The target was the peptidase A2 domain-containing protein from Arachis hypogaea.

Target sequence: MSHLCPLYITTTLSGIKVNNILIDGGAAISLLPERMLIKVGKHPNDLIPRNIAVTDFNGTSTPARGLVTLTVKVGSSERNTVFVVVPSRASYNALLGRDWIHGVGAAFYCASECSSMDKRW

Starting nanobody, numbered sequentially along the chain: QVQLQESGGGLVQAGGSLRLSCAASERLSNFVYMGWYRQAPGKEREFVATIDDYGNTDYADSVKGRFTISRDNAKNTVYLQMNSLKPEDTAVYYCAAIRKRRGTLNFYWGQGTQVTVSS

Backbone model:
């Protein structure tokens, strides 16, 4: 029960301190709201284009702007994580999914779904 | 596998102090991140304080200057010293941790300890 509640952290994305980062083991992939792109020192031209869509917590499908790789540093743990950049209005500043949790690069992405339990805890 | 056990909650008058403890079932060096969260009735669980394995700390704005997070590696315990308590601090306080093992990061919650601040 308690391990289903979302965990929000403050940590570093590519050298920039970012608060309200949601860790969600129910999500397969990691997400970055487009509004955060400039704040983490990236330009839209840095995005790798992909024709994919991400299903949000309410079942709404949103086309991705592209992919960006950021270095996520949590204490002594540092790993490069591919983020799907979306025009989201979510309250979190980034979402870290199972790809980050397990340290697996997003070598292949299917535009089918991103499981969501985060909005509930 | 990993267990986090909170203790030290209770009833305290406004202006008082409490120290919460979170005892981990493993050495604290296995965790890259530990923190405190709280949930008041009818509200979402919110961030309070964190300490990473380098000792860097961060706090919610609502508790800065009043709360201090610390760790004792010999006791496998993380503390939250809560001073100048306000009725708004009334909540169930949860310990959380991120463990790194064989390249995987897992997160864990404790069961919670009730803090009640009377006016």
């Amino acid at each position: 029960m308690s391990h289903l509640c979302p965990l929000y952290i403050t940590t570093t994305l590519s050298g920039i301190k970012v608060n309200n980062i949601l860790i969600d083991g129910g999500a397969a992939i990691s997400l970055l709201p487009e509004r955060m792109l400039i704040k983490v020192g990236k330009h839209p031209n840095d995005l790798i284009p992909r024709n994919i869509a991400v299903t949000d917590f309410n079942g709404t499908s949103t086309p991705a702007r592209g992919l960006v790789t950021l270095t996520v540093k949590v204490g002594s743990s540092e790993r490069n994580t591919v983020f799907v950049v979306v025009p989201s209005r979510a309250s979190y500043n980034a979402l870290l999914g199972r790809d980050w949790i397990h340290g697996v690069g997003a070598a292949f992405y299917c535009a089918s779904e991103c499981s969501s339990m985060d909005k509930r805890w | 596998q990993v267990q986090l056990q909170e203790s030290g909650g209770g009833l305290v008058q406004a202006g008082g102090s409490l120290r919460l403890s979170c005892a981990a079932s493993e050495r604290l060096s296995n965790f890259v991140y530990m923190g405190w969260y709280r949930q008041a009735p009818g509200k979402e669980r919110e961030f309070v304080a964190t300490i990473d394995d380098y000792g860097n700390t961060d706090y919610a704005d609502s508790v800065k200057g009043r709360f201090t997070i610390s760790r004792d590696n010999a006791k496998n315990t993380v503390y939250l010293q809560m001073n100048s308590l306000k009725p708004e601090d009334t909540a169930v306080y949860y310990c959380a941790a991120i463990r790194k093992r064989r390249g995987t990061l897992n997160f864990y919650w404790g069961q919670g300890t009730q803090v009640t601040v009377s006016s």

The structures and binding effects described here were computed by a prediction model, so they are plausible estimates rather than measurements.

## Variant 1: D52N

Asp52, in the nanobody's CDR2, rested against target Gly75 and was swapped for asparagine. Predicted binding was weaker, and the starting design remained the parent. The model could not place the variant reliably. Since the swap kept the shape but removed the charge, the carboxylate may have mattered, although the contact with Gly75 did not explain why.

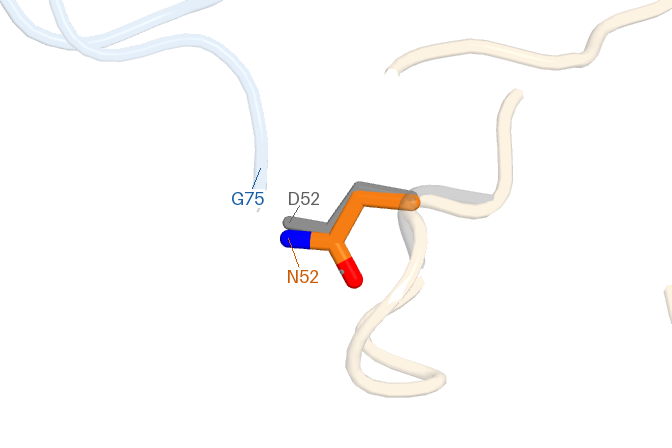
D52N laid onto the parent's pose near target Gly75, with the old side chain in gray, the new one in orange and the target in blue. Only one of the repeated predictions is pictured each time, with dashes for its possible hydrogen bonds; the text counts only contacts that most of the models share.

## Variant 2: D53E

Next door, Asp53 touched target Gly75 and Ser76, hydrogen bonding to both the backbone and side chain of the serine. With glutamate in its place, the design underperformed in silico and was dropped. No dependable pose emerged. The charge was unchanged, so the extra methylene probably carried the carboxylate past its partners.

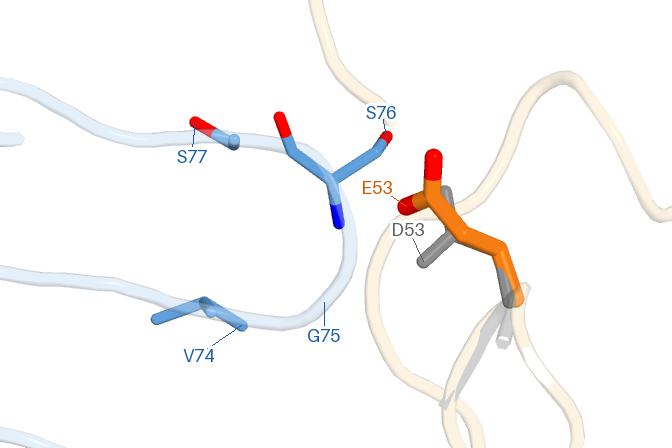
D53E laid onto the parent's pose, beside target Val74 through Ser77.

## Variant 3: Y33I and Y54D

Two binder tyrosines were replaced together: Tyr33 in CDR1, which lay on target Ile9 and Val74, and Tyr54 in CDR2, which covered Gly75 and Ser76. The pair came out behind in the prediction, and its binding mode was uncertain. Losing two rings may have cost packing, but neither swap could be blamed alone.

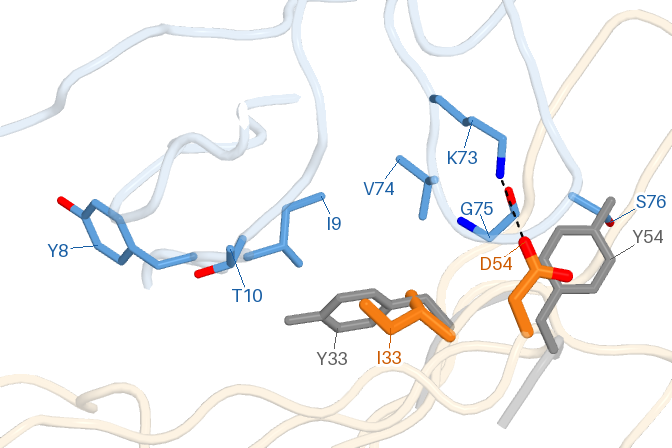
Y33I and Y54D, with target Tyr8 through Thr10 and Lys73 through Ser76.

## Variant 4: V32Y and T104A

Val32 in CDR1 touched target Ser77, while Thr104 in CDR3 leaned on target Ile101 and His102. Enlarging the first to tyrosine and trimming the second to alanine was predicted to be damaging. The model settled on no clear arrangement, leaving crowding at 32 and lost contact at 104 as possible causes.

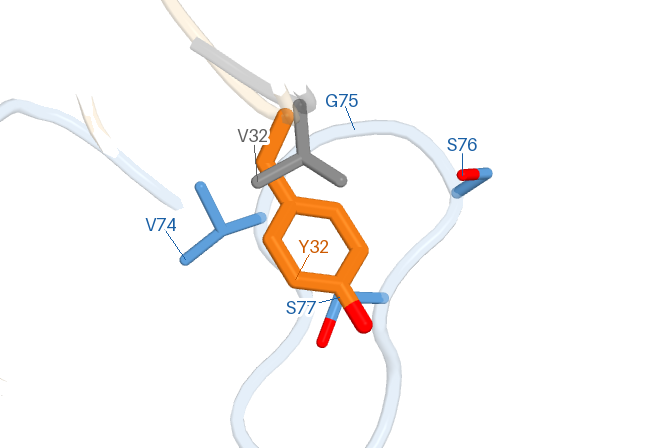
V32Y superimposed on the parent's pose, near target Val74 through Ser77.

## Variant 5: Y33L

Binder Tyr33, on target Ile9 and Val74, was now changed alone, to leucine. This variant outperformed the starting design in silico and became the parent. Leu33 kept both contacts. Those partners are aliphatic, so a leucine plausibly fitted them without the need to accommodate a broad ring and its hydroxyl.

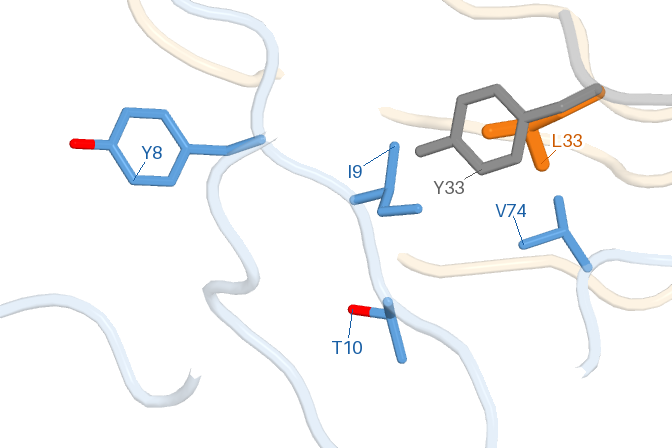
Y33L with target Tyr8, Ile9, Thr10 and Val74.

## Variant 6: V32W and Y54R

On the Leu33 parent, tryptophan replaced Val32, which touched target Ser77, and arginine replaced Tyr54, which lay over target Gly75 and Ser76. Predicted binding was much weaker, and the complex could not be modelled with confidence. Either the bulky indole or the new positive charge may have been a poor match for this stretch of small target residues.

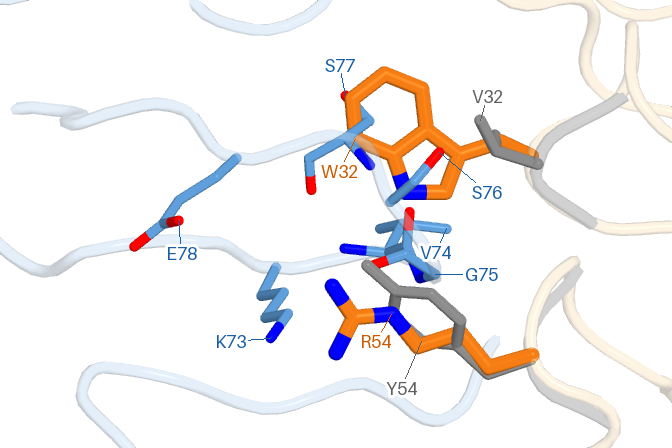
V32W and Y54R laid onto the parent's pose along target Lys73 through Glu78.

## Variant 7: L33I and R99T

Binder Leu33, seated on target Ile9 and Val74, became isoleucine, and CDR3 Arg99, which had no lasting contact with the target, became threonine. The variant fell far behind in the prediction, with no trustworthy pose. Isoleucine branches closer to the backbone and may have fitted less well, but Arg99 could also have supported the shape of CDR3.

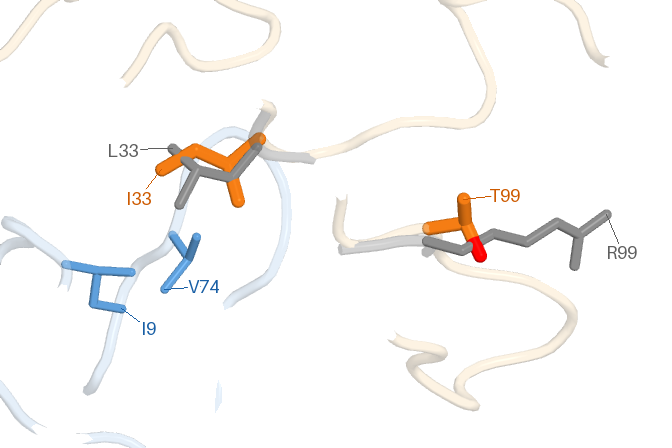
L33I and R99T overlaid on the parent's pose, with target Ile9 and Val74.

## Variant 8: D53S and I98P

Serine replaced binder Asp53, which touched target Gly75 and hydrogen bonded to Ser76. Proline replaced CDR3 Ile98, which only grazed target Ile23. The result was greatly inferior by the score, and its placement was unresolved. Serine may have been too short to keep the bonds, or proline may have distorted the base of CDR3.

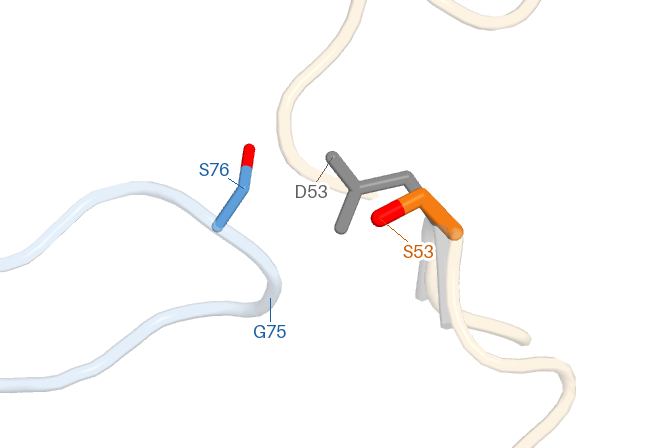
D53S laid onto the parent's pose beside target Gly75 and Ser76.

## Variant 9: A96K

Ala96, at the start of CDR3, made only glancing contact with target Leu7. Lysine here was predicted to be severely damaging. There was no reliable pose to inspect, but a long, charged side chain probably found neither room nor a partner beside that leucine.

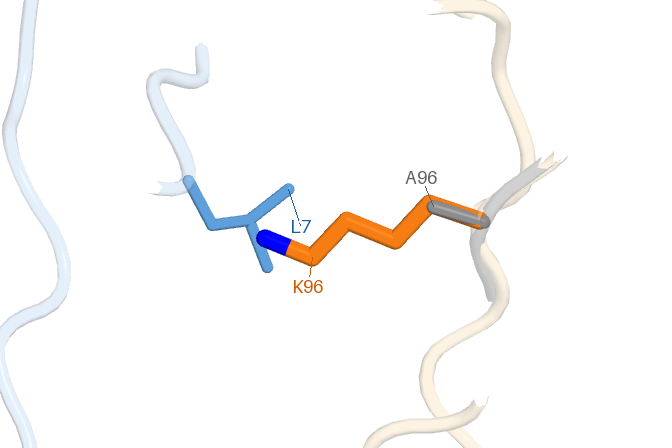
A96K superimposed on the parent's pose near target Leu7.

## Variant 10: V32P

Binder Val32, whose contact was target Ser77, was swapped for proline. Predicted binding was stronger, so the parent now carried both Pro32 and Leu33. The proline reached target Val74 as well as Ser77. Elsewhere, binder Ile98 gained packing on target Ile9 and binder Thr104 on Ile101, while binder Phe107 lost contact with target Trp100 and Ile101. Binder Lys100 also came near the like charge of target Arg79. The compact ring may have steadied CDR1 and let the interface seat a little differently.

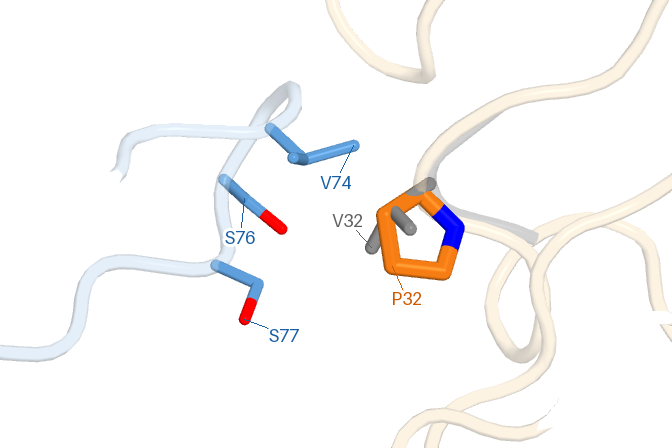
V32P with target Val74, Ser76 and Ser77.

## Variant 11: D53H

In the new parent, Asp53 still held target Ser76 by its backbone and side chain. Histidine in its place underperformed badly in silico and left the pose undetermined. Together with the glutamate result, and less directly the serine one, this suggested that the site favored a short carboxylate.

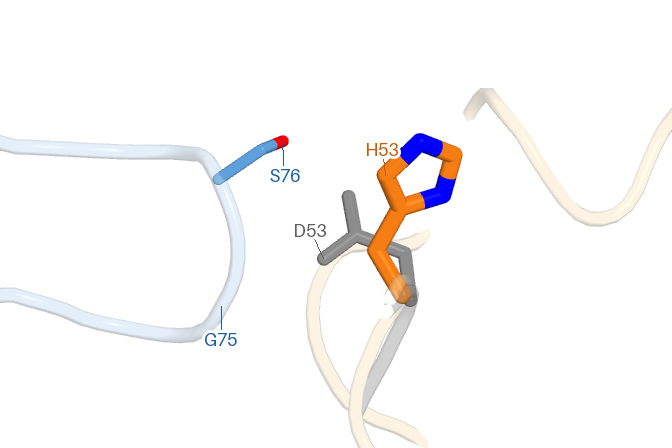
D53H overlaid on the parent's pose next to target Gly75 and Ser76.

## Variant 12: I98R

Binder Ile98 by now nestled among target Leu7, Ile9 and Ile23. Changing it to arginine made predicted binding far weaker, and no convincing complex formed in the model. The likely cost was burying a charge among aliphatic side chains that could not compensate for it.

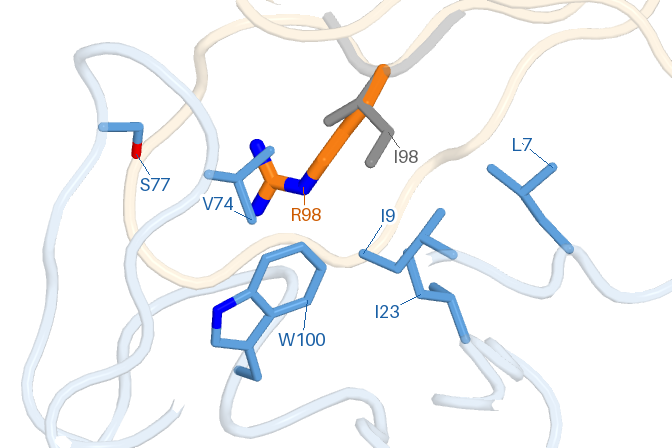
I98R laid onto the parent's pose among target Leu7, Ile9, Ile23, Val74, Ser77 and Trp100.

## Variant 13: G103V

Gly103 in CDR3, which hydrogen bonded through its backbone to target Arg79, became valine. The variant was inferior by the score and was set aside. The backbone bond survived, but neighboring binder Thr104 lost its packing on target Ile101. A branched residue may have restricted a bend that glycine made easily.

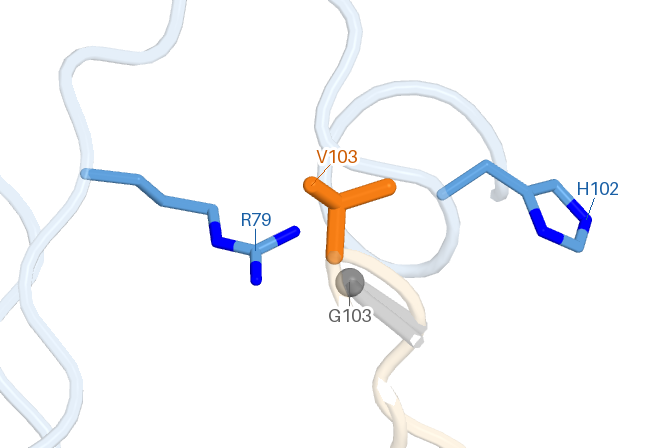
G103V with target Arg79 and His102.

## Variant 14: Y54L and L105H

Binder Tyr54, over target Gly75 and Ser76, became leucine. Histidine replaced CDR3 Leu105, which lay against target Arg79 and Trp100 and shared a backbone hydrogen bond with Ile101. The pair came out ahead in the prediction, and both swaps passed into the parent.

Leu54 kept the tyrosine's contacts. His105 retained the Trp100 packing and the backbone bond, and added hydrogen bonds to target Ser77, Arg79 and the backbone of Ile101. Nearby, binder Lys100 now touched and hydrogen bonded to Ser77, and binder Thr104 traded its Ile101 packing for a hydrogen bond to target His102. The imidazole plausibly suited this partly polar site by both packing and bonding, though the gain could not be assigned to one swap.

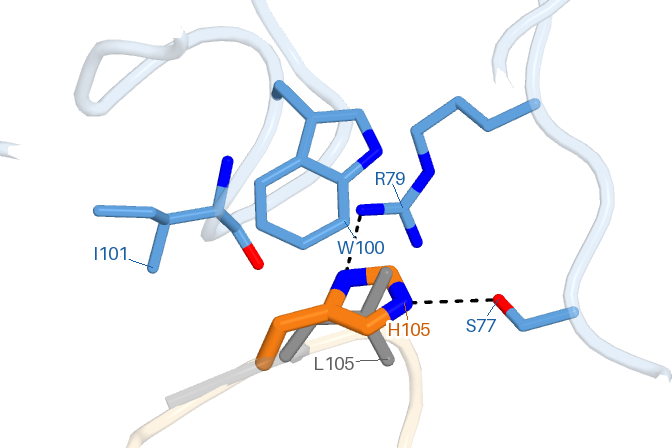
L105H with target Ser77, Arg79, Trp100 and Ile101.

## Variant 15: L54I

Binder Leu54, resting on target Gly75 and Ser76, was changed to its isomer, isoleucine. The swap was predicted to be tolerated, with essentially no change, and the parent kept leucine. Ile54 touched the same residues, suggesting that this contact was indifferent to where the side chain branched.

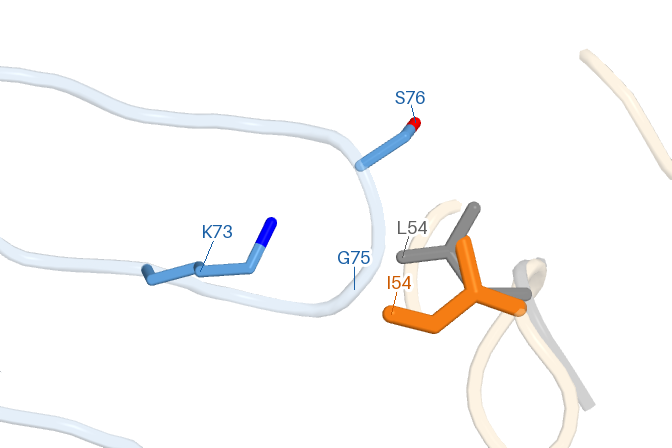
L54I with target Lys73, Gly75 and Ser76.

## Variant 16: F107L

Phe107 in CDR3 sat against target Leu7 and Ile23. With leucine there, the design underperformed the parent in silico. Leu107 still reached both partners, but framework Arg45 lost contact with target Cys5, and binder Thr104 lost its bond to His102. The larger, flat ring may have helped hold the surrounding interface in position.

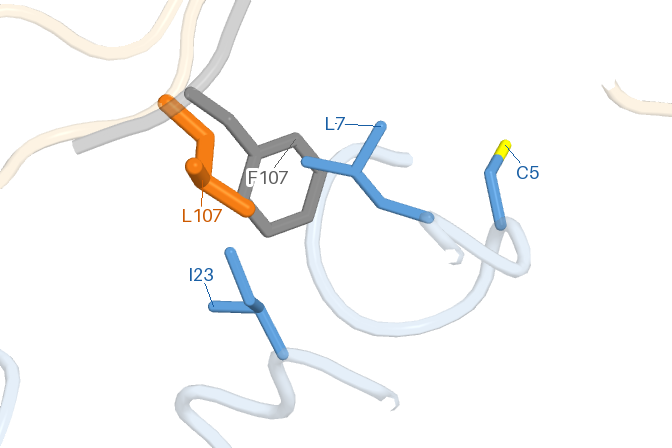
F107L with target Cys5, Leu7 and Ile23.

## Variant 17: P32V and H105L

Two binder positions returned to their starting residues: Pro32, which touched target Val74 and Ser77, and His105, which engaged Ser77, Arg79, Trp100 and Ile101. The variant came out far behind in the prediction.

Val32 no longer reached Val74. Leu105 packed against Arg79 and Trp100 and kept the backbone bond to Ile101, but the histidine's additional hydrogen bonds were gone. Binder Ile98 also lost target Ile9 and Ile23, and binder Lys100 lost its bond to Ser77. This supported the value of Pro32 and His105 as a pair, without separating their contributions.

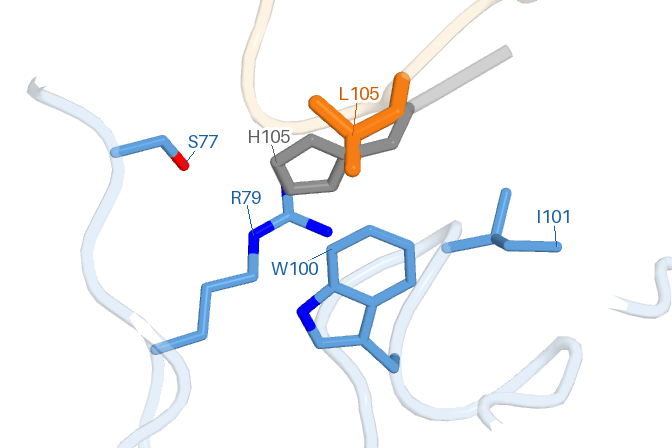
H105L with target Ser77, Arg79, Trp100 and Ile101.

## Variant 18: L33V

Binder Leu33, which spanned target Ile9 and Val74, was shortened to valine. Predicted binding was much weaker. Val33 touched only Val74, and in CDR3, Thr104 lost its bond to target His102 while His105 gained packing on Ile101. Valine was probably too short to bridge a patch that both tyrosine and leucine had covered.

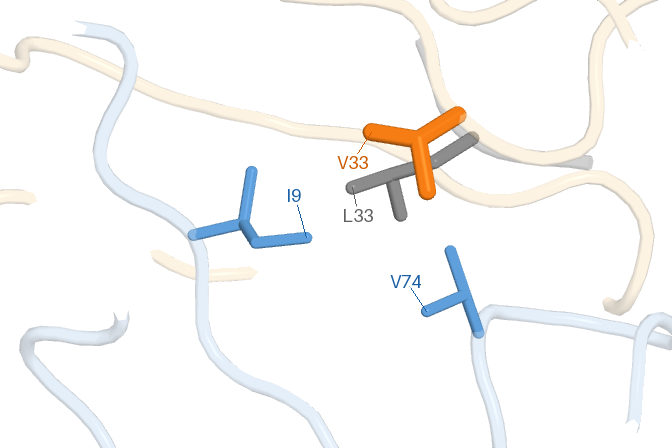
L33V with target Ile9 and Val74.

## Variant 19: F107R

Arginine replaced binder Phe107, the ring lying on target Leu7 and Ile23. This was predicted to be highly damaging, and the model could not position the variant with any certainty. Leucine had at least preserved the hydrophobic contact, whereas arginine presumably brought a charge onto a nonpolar surface.

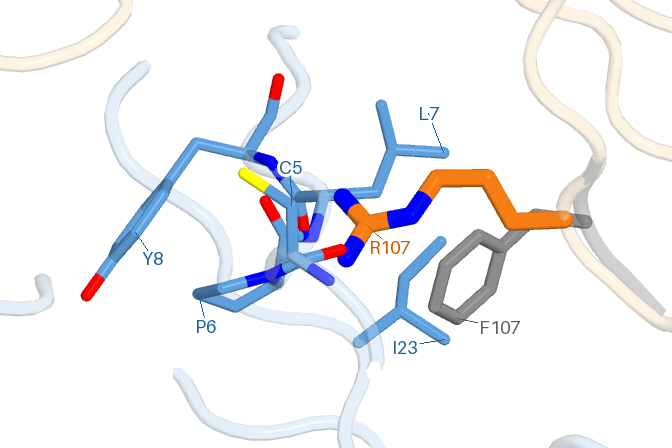
F107R laid onto the parent's pose near target Cys5 through Tyr8 and Ile23.

## The final design

The best design was variant 14, carrying V32P, Y33L, Y54L and L105H. Its predicted binding was far stronger than that of the starting nanobody, and its interface was modelled with confidence.

Final sequence: QVQLQESGGGLVQAGGSLRLSCAASERLSNFPLMGWYRQAPGKEREFVATIDDLGNTDYADSVKGRFTISRDNAKNTVYLQMNSLKPEDTAVYYCAAIRKRRGTHNFYWGQGTQVTVSS

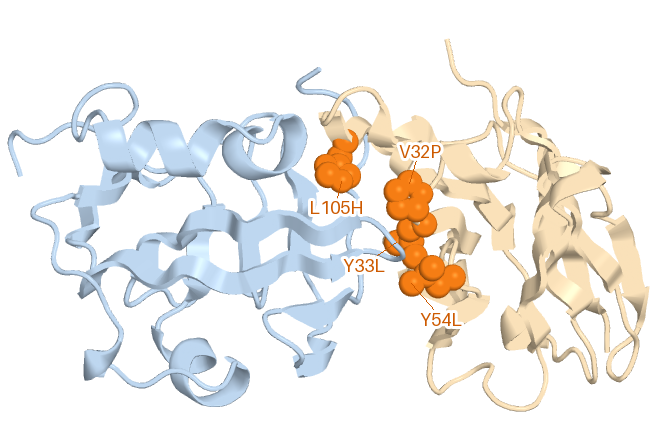
The whole final complex, with the target in pale blue, the binder in pale orange and the side chains that differ from the start as orange spheres.

## What this target wants from a binder

The predictions favored uncharged, well-fitted side chains over the hydrophobic surface formed by target Leu7, Ile9, Ile23 and Val74. On the binder, that meant leucine at 33, isoleucine at 98 and phenylalanine at 107, with a compact proline at 32 and a small alanine at 96. Size mattered, since leucine at 33 outperformed both tyrosine and valine in silico.

Around that surface, they favored precise polar contacts: binder Asp53 on target Ser76, with Asp52 retained beside it, and His105 between target Ser77 and Arg79, although histidine was only assessed alongside other swaps. Glycine was preferred to valine at 103, while position 54 accepted leucine and isoleucine alike. Binder Tyr37, Arg45 and Trp109 engaged the target segment from Cys5 to Tyr8, and binder Asp58 hydrogen bonded to Thr10 and formed a salt bridge with Lys17, but none of these was varied.

The changes to avoid, by these predictions, were long, positively charged residues at binder positions 96, 98 or 107, side chains smaller than leucine at 33 or phenylalanine at 107, and replacement of Asp52 or Asp53. Large aromatics at 32 also looked unfavorable, though they appeared only in paired swaps.